Engineer: This site poses a mixed chemical problem. The target is the DNA-binding transcriptional regulator Nlp from unclassified Candidatus Accumulibacter, perhaps just one domain of it. Its helices offer small, greasy alanines (Ala13, Ala47, Ala50, Ala51) beside positive charges (Lys23, Arg42, Arg43). A binder must satisfy both. Ours is a nanobody, numbered sequentially along the chain.

Target sequence: MEPADIQCALKKARTSQAEIARKLGVSPTTVTYVVTGKSTSRRIATAIAAATGLTLDVLWPGRYSTPKETA

Starting nanobody: QVQLQESGGGLVQPGGSLTLSCAASGYTSLVLADGWFRQAPGKENEGVAAINLLVDRPTYADSVKGRFTISRDNAKDTVYLRMNSLKPEDTAIYYCASVLLDDYDGRAKTYWGQGTQVTVSS

The predicted pose of the binder on its target:
């Protein structure tokens, strides 16, 4: 997904990058870098996926892949 | 560590009501969701109700919509399932589950209770 599509998905879920940052105890800039793909954080990415109901692979194709043998 | 304890199950007549409780202890990180699942004899485990704690949104299986209500007391870390208008097909073992965001590997991890029996019969 493009960063704007991810931001739209958060808005549809009645939340925001700032709210995600507050819940995780990280800066809003840190969340923005993960949304735009400028940095990676599985912790922040997982929270965005949980809030939107979308998968990591839908949000960031190929970036957070998990080996298929993981339980 | 993380422990989930269900209570409130029992025998009830069709049309009756029960409220299940799930008391949690030992949470180590942010809780993403709490939920209730059930397994009837000879059937697969099925999701019943969940609450998304990031956006405070409940969801329900179609088979229980309008009859069951999930809620949470955040001060007690306790999740409830209020079940009204119970039917014989609601007979199952009911399990609570919590999904935590692991701070070290950033993955969602699910913890389960032991289950409580609900029987709806005349």
């Amino acid at each position: 997904m493009e960063p704007a599509d991810i931001q739209c998905a958060l808005k549809k879920a009645r939340t925001s990058q700032a709210e995600i940052a507050r819940k995780l105890g990280v800066s809003p800039t840190t969340v923005t870098y993960v949304v735009t793909g400028k940095s990676t954080s599985r912790r922040i990415a997982t929270a965005i996926a949980a809030a939107t109901g979308l998968t990591l692979d839908v949000l960031w194709p190929g970036r957070y892949s998990t080996p298929k043998e993981t339980a | 560590q993380v422990q989930l304890q269900e209570s409130g199950g029992g025998l009830v007549q069709p049309g009756g009501s029960l409220t299940l409780s799930c008391a949690a202890s030992g949470y180590t990180s942010l809780v993403l969701a709490d939920g209730w699942f059930r397994q009837a004899p000879g059937k697969e485990n099925e999701g019943v109700a969940a609450i998304n704690l990031l956006v405070d949104r409940p969801t329900y299986a179609d088979s229980v919509k309008g009859r069951f209500t999930i809620s949470r007391d955040n001060a007690k870390d306790t999740v409830y399932l209020r079940m009204n208008s119970l039917k014989p097909e609601d007979t199952a073992i009911y399990y609570c589950a919590s999904v935590l965001l692991d701070d070290y590997d950033g993955r969602a991890k699910t913890y389960w209770g032991q289950g409580t029996q609900v029987t709806v019969s005349s």

Analyst: That start is our first working design. Every structure and binding effect we discuss is a computer prediction; none has been measured.

Engineer: Start in CDR2 with L53N. What does the leucine do?

Analyst: The backbone of the binder's Leu53 hydrogen-bonds to the target's Lys23. The mutant is a poorer predicted binder, so the working design stays. Asn53 makes only marginal contact with Lys23, although the binder's Leu30 now reaches the target's Leu24. Loss of that hydrogen bond probably matters more than the gain.

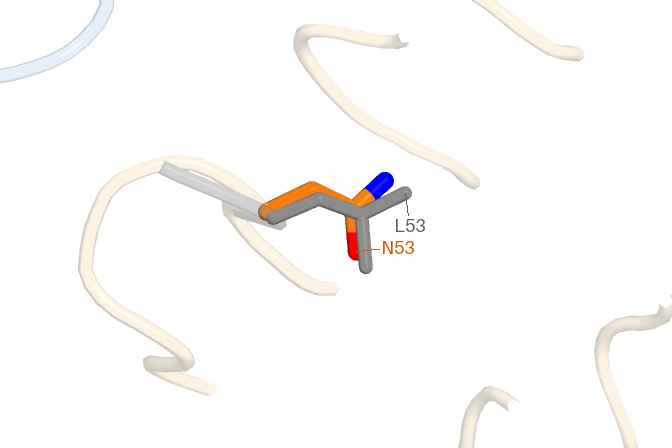
Close-up of L53N, with the old side chain in gray and the new one in orange; no target residue, which would be blue, is close enough to be drawn. These views use one predicted model apiece and draw its polar contacts as dashes; only those that persist from model to model count as bonds in the text.

Engineer: Next, three mutations together: L32H in CDR1, with L54W and V55F in CDR2.

Analyst: All three old residues sit on the alanine surface. Leu32 touches Ala50; Leu54 covers Ala47, Ala50 and Ala51; Val55 meets Ala13, Thr15 and Ala51. Predicted binding is far weaker, and we keep the working design. The model finds no reliable placement for the new side chains. The bulk of Trp54 and Phe55 may be too much here, but the mutations can't be judged separately.

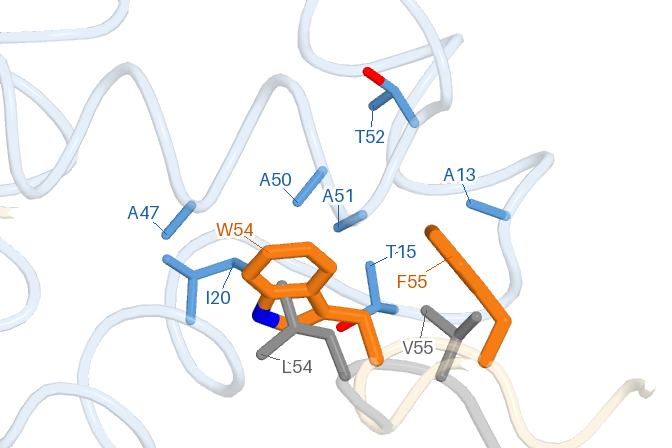
Close-up of L54W and V55F, laid onto the earlier design's pose, near the target's Ala13, Thr15, Ile20, Ala47, Ala50, Ala51 and Thr52.

Engineer: What about D103T, in CDR3?

Analyst: Asp103 forms a salt bridge with the target's Arg43. The mutation is predicted to be harmful, so it isn't carried forward. Thr103 has little contact with Arg43, and being uncharged it can't replace the salt bridge, which is the likely reason.

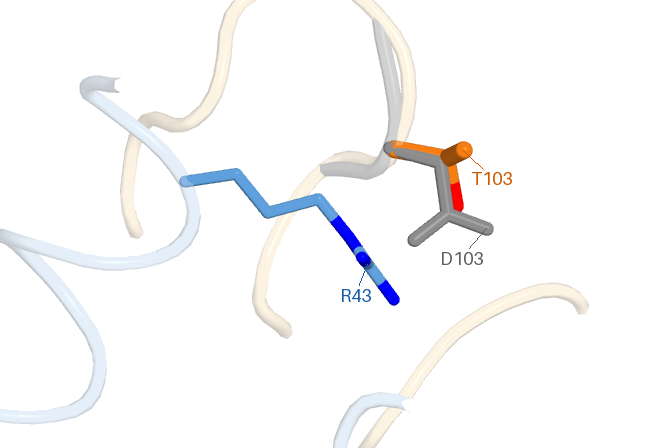
Close-up of D103T beside the target's Arg43.

Engineer: Now a CDR2 combination: L53N once more, with L54M and R57L.

Analyst: Leu53 has its backbone hydrogen bond to Lys23, Leu54 covers the alanines, and the side chain of Arg57 hydrogen-bonds to the backbone of Ala13. Predicted affinity increases, and this mutant becomes the working design. Met54 keeps the alanine contacts and adds Lys23, while Asn53 touches Lys23 only lightly and Leu57 has no lasting contact. Met54's extra reach may help, but L53N was harmful alone, and neither L54M nor R57L has been tested by itself.

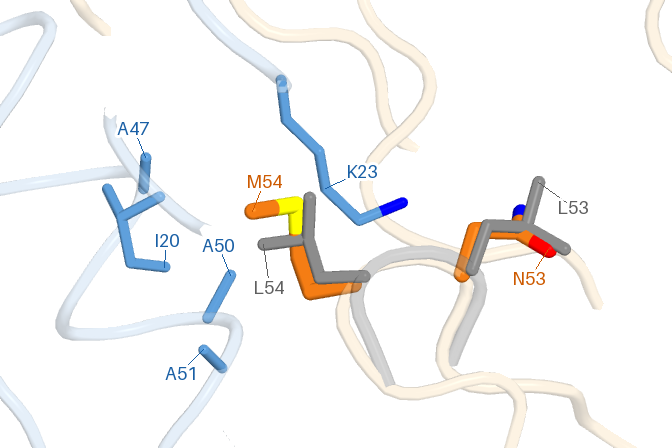
Close-up of L54M and L53N near the target's Ile20, Lys23, Ala47, Ala50 and Ala51.

Engineer: From there, N53V, M54I and V55I together?

Analyst: Asn53 is only lightly in contact with Lys23, Met54 spans Lys23 and the alanines, and Val55 meets Thr15 and Ala51. The mutant is a much poorer predicted binder, so the working design is unchanged. Ile55 gains Ala13, but Val53 touches nothing consistently and Ile54 loses Ala47 and Ala50. That lost greasy contact is a plausible cause, though the mutations came as a set.

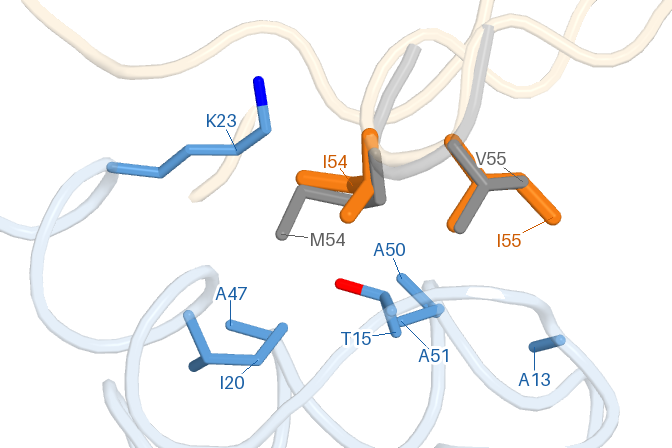
Close-up of M54I and V55I near the target's Ala13, Thr15, Ile20, Lys23, Ala47, Ala50 and Ala51.

Engineer: Over in CDR3, how does G106L fare?

Analyst: Gly106 hydrogen-bonds through its backbone to the target's Thr46. Predicted affinity decreases sharply, and the mutation is dropped. Leu106 has no dependable modelled position. Glycine has no side chain to accommodate, so the added bulk is the likely problem.

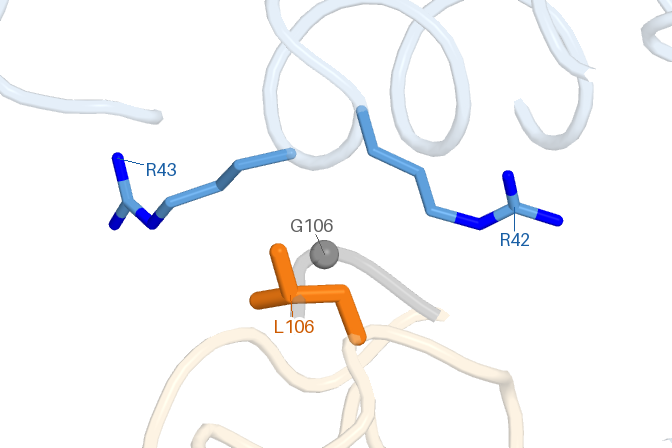
Close-up of G106L near the target's Arg42 and Arg43.

Engineer: And K109Y, also in CDR3?

Analyst: Lys109 has no steady contact with the target. Even so, the mutation is predicted to be very harmful, and the working design stands. Tyr109 doesn't touch the target either, but contacts shift elsewhere. The binder's Asp56 gains a salt bridge with Lys23, Leu101 reaches Ala47, and Asp102 replaces Asp103 as the partner of Arg43. Met54 loses Ala50, and Gly106 loses its hydrogen bond to Thr46. These changes don't explain why position 109 matters so much.

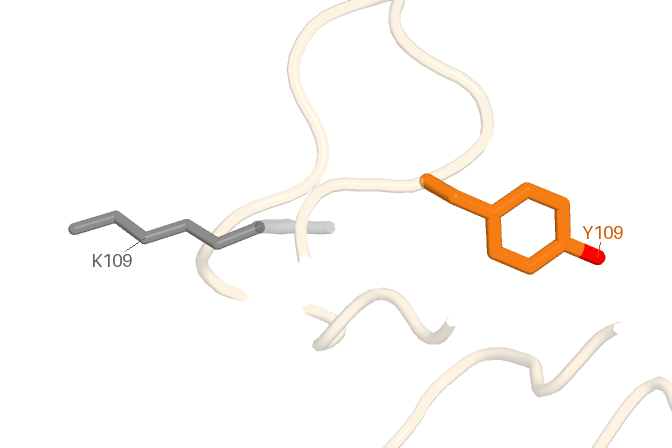
Close-up of K109Y, with the old binder laid onto the new pose; no target residue is close enough to be drawn.

Engineer: Let's isolate position 54 with M54Q.

Analyst: Met54 lies against Lys23, Ala47, Ala50 and Ala51. Predicted binding is far weaker with glutamine, so Met54 stays. The model can't place Gln54 with any certainty. Glutamine is similar in length but polar, which probably suits the alanine surface poorly.

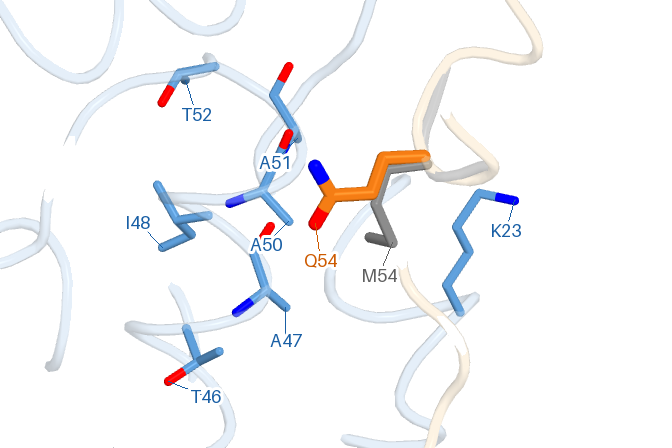
Close-up of M54Q, laid onto the earlier design's pose, near the target's Lys23, Thr46, Ala47, Ile48, Ala50, Ala51 and Thr52.

Engineer: Back to position 106, with a smaller side chain: G106S.

Analyst: Here the glycine's backbone hydrogen bond to Thr46 is at stake. This mutant is a poorer predicted binder, and glycine remains. Ser106 keeps that bond and also touches Arg42 and Arg43, while Asp56 gains a salt bridge with Lys23. But Asp103 loses its salt bridge with Arg43, and that may be what costs the mutant.

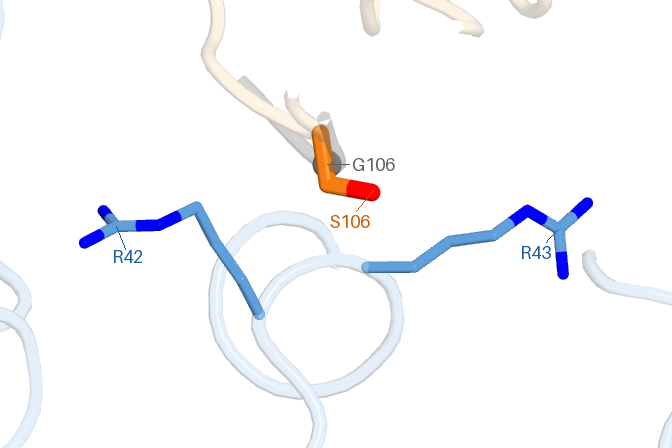
Close-up of G106S near the target's Arg42 and Arg43.

Engineer: In CDR1, what does A33F do?

Analyst: Ala33 has no steady contact with the target. Predicted binding is stronger with phenylalanine, and A33F joins the working design. Phe33 now rests against the target's Ala50. The larger nonpolar side chain probably adds greasy contact that alanine is too small to make.

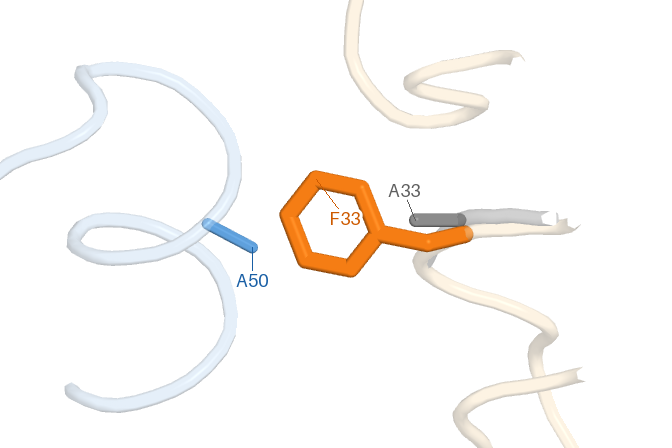
Close-up of A33F beside the target's Ala50.

Engineer: Then P58I, at the end of CDR2?

Analyst: Pro58 makes no steady contact with the target. The mutation is predicted to be harmless but no improvement, so the working design keeps proline. Ile58 doesn't settle against the target either, which fits the flat result.

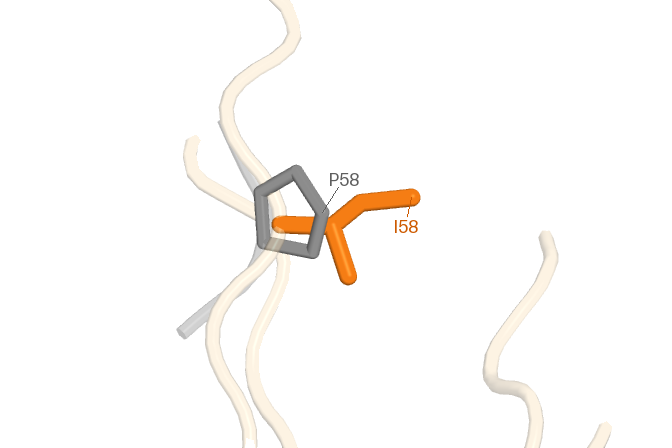
Close-up of P58I; no target residue is close enough to be drawn.

Engineer: Position 32 was only tested in a group. What about L32Y alone?

Analyst: Leu32 touches Ala50. Predicted affinity decreases, and leucine is retained. Tyr32 itself gains contacts: it touches Thr46, Ala47 and Ala50, and its side chain hydrogen-bonds to the backbone of Arg43. Leu101 also reaches Arg42. In exchange, Met54 loses Lys23, Asp103 loses its salt bridge with Arg43, and Gly106 loses its hydrogen bond to Thr46. The larger side chain's local gains apparently don't cover those losses.

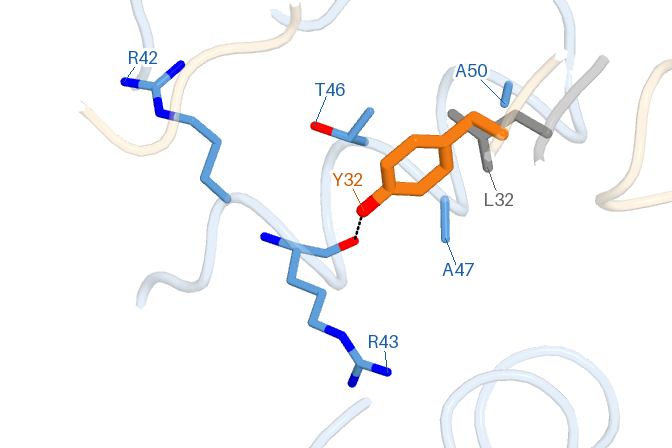
Close-up of L32Y near the target's Arg42, Arg43, Thr46, Ala47 and Ala50.

Engineer: And L30F, nearby in CDR1?

Analyst: Leu30 only grazes the target's Lys23 and Leu24. The phenylalanine mutant is a better predicted binder and becomes the working design. Phe30 sits firmly against both residues, and Met54 now also reaches Ile20. A bigger, aromatic side chain plausibly covers Leu24 and the greasy part of Lys23 better.

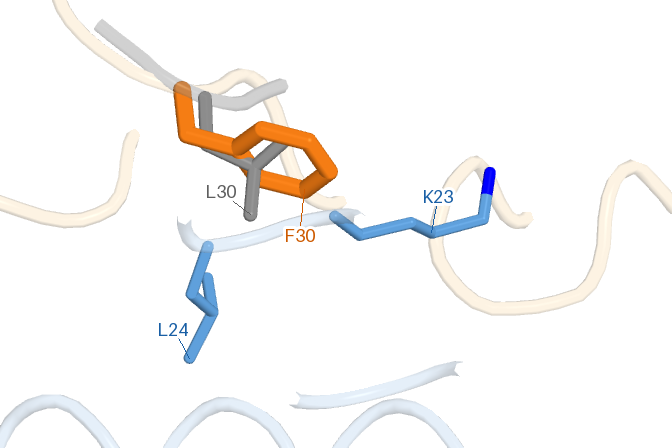
Close-up of L30F near the target's Lys23 and Leu24.

Engineer: What if position 32 becomes polar but stays about the same size, with L32N?

Analyst: Leu32 still rests on Ala50. The mutation is predicted to be severely harmful, so leucine stays. No trustworthy position emerges for Asn32. Since the size is similar, the likely fault is polarity against a nonpolar alanine.

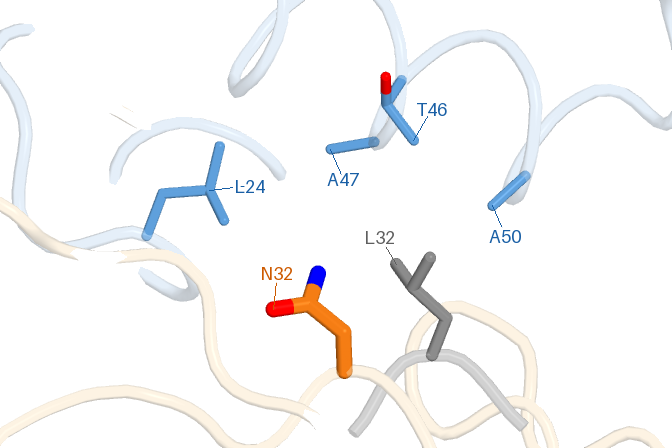
Close-up of L32N near the target's Leu24, Thr46, Ala47 and Ala50.

Engineer: The target is rich in positive charge. Do F30E, N53D and D103E together exploit it?

Analyst: Phe30 covers Lys23 and Leu24, Asn53 now has a backbone hydrogen bond to Lys23, and Asp103 pairs with Arg43. Predicted binding is much weaker, and none of the three is kept. The model has no convincing placement for any of the new residues. Glu30 gives up greasy contact with Leu24, which may contribute, but the group can't be untangled.

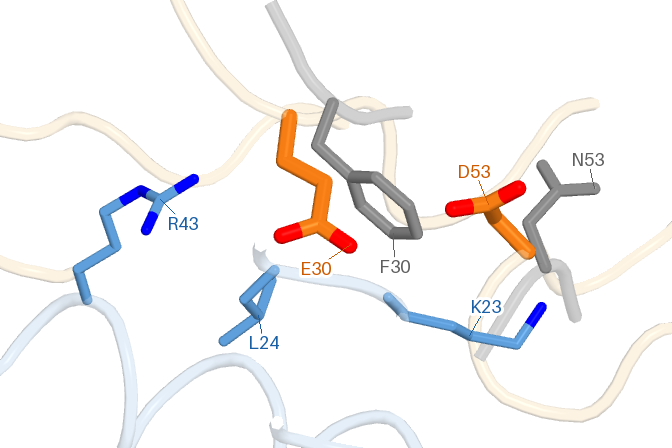
Close-up of F30E and N53D, laid onto the earlier design's pose, near the target's Lys23, Leu24 and Arg43.

Engineer: Arg107 looks awkward, a positive charge facing Arg42. Does R107W relieve that?

Analyst: Arg107 does lie close to the like-charged Arg42, but it also rests against it and hydrogen-bonds with the target's Thr66. The mutant is a poorer predicted binder, so arginine stays. Trp107 touches Arg42, Thr66 and Pro67, yet the hydrogen bond is gone. Its loss may outweigh both the added contact and the relief of repulsion.

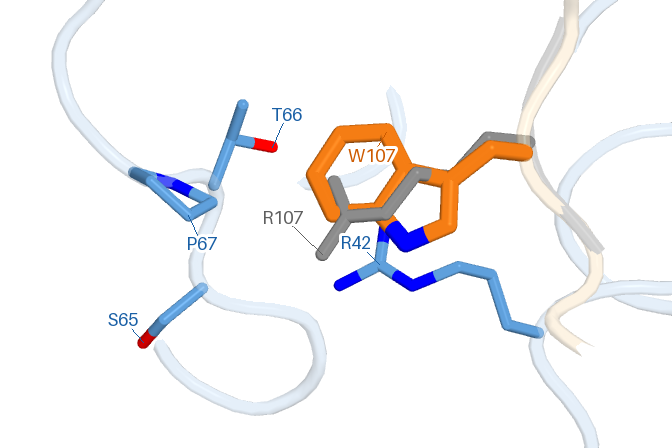
Close-up of R107W near the target's Arg42, Ser65, Thr66 and Pro67.

Engineer: Which design stands at the end?

Analyst: The one carrying L30F, A33F, L53N, L54M and R57L. It is predicted to bind far more strongly than the start, with a confidently modelled interface.

Final nanobody: QVQLQESGGGLVQPGGSLTLSCAASGYTSFVLFDGWFRQAPGKENEGVAAINNMVDLPTYADSVKGRFTISRDNAKDTVYLRMNSLKPEDTAIYYCASVLLDDYDGRAKTYWGQGTQVTVSS

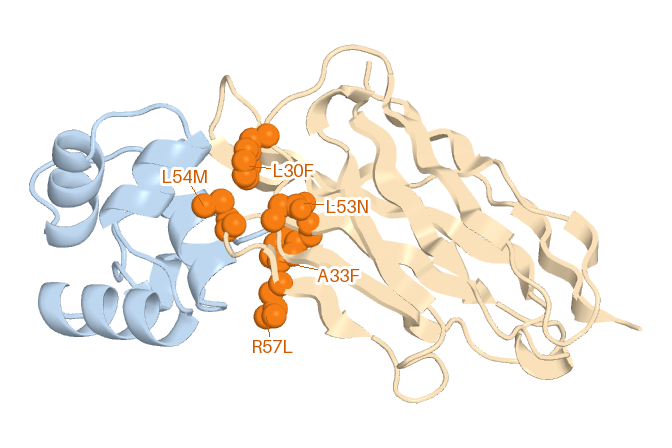
The whole final complex, with the target in pale blue, the binder in pale orange, and the side chains that differ from the start as orange spheres.

Engineer: So what does this target want from a binder?

Analyst: The predictions favor a greasy centre framed by a few exact polar contacts. In CDR1, they favor phenylalanine at 30, over Lys23 and Leu24, and at 33, against Ala50. Position 32 favors leucine: asparagine and tyrosine each do worse alone.

In CDR2, Met54 suits the alanine surface and also reaches Ile20 and Lys23. Polar glutamine does much worse there, while tryptophan and isoleucine failed only within groups. Val55 is best left alone for now, since its replacements were also tested only in groups. Asn53 depends on context: harmful alone in the start, but part of a helpful combination. Leu57 arrived in that same combination, so its own value is unknown. Position 58 looks tolerant.

In CDR3, the predictions favor Asp103 for Arg43, a bare glycine at 106 beside Thr46, and Arg107 for its bond with Thr66. Lys109 should stay too, though its contacts don't say why.

Engineer: And what should a designer avoid?

Analyst: Polar side chains against the alanines, any side chain at 106, and the assumption that more negative charge must help near these lysines and arginines. Also, don't judge a mutation only by the contacts it gains: Tyr32 and Ser106 both gain some, while contacts elsewhere are lost and predicted binding weakens.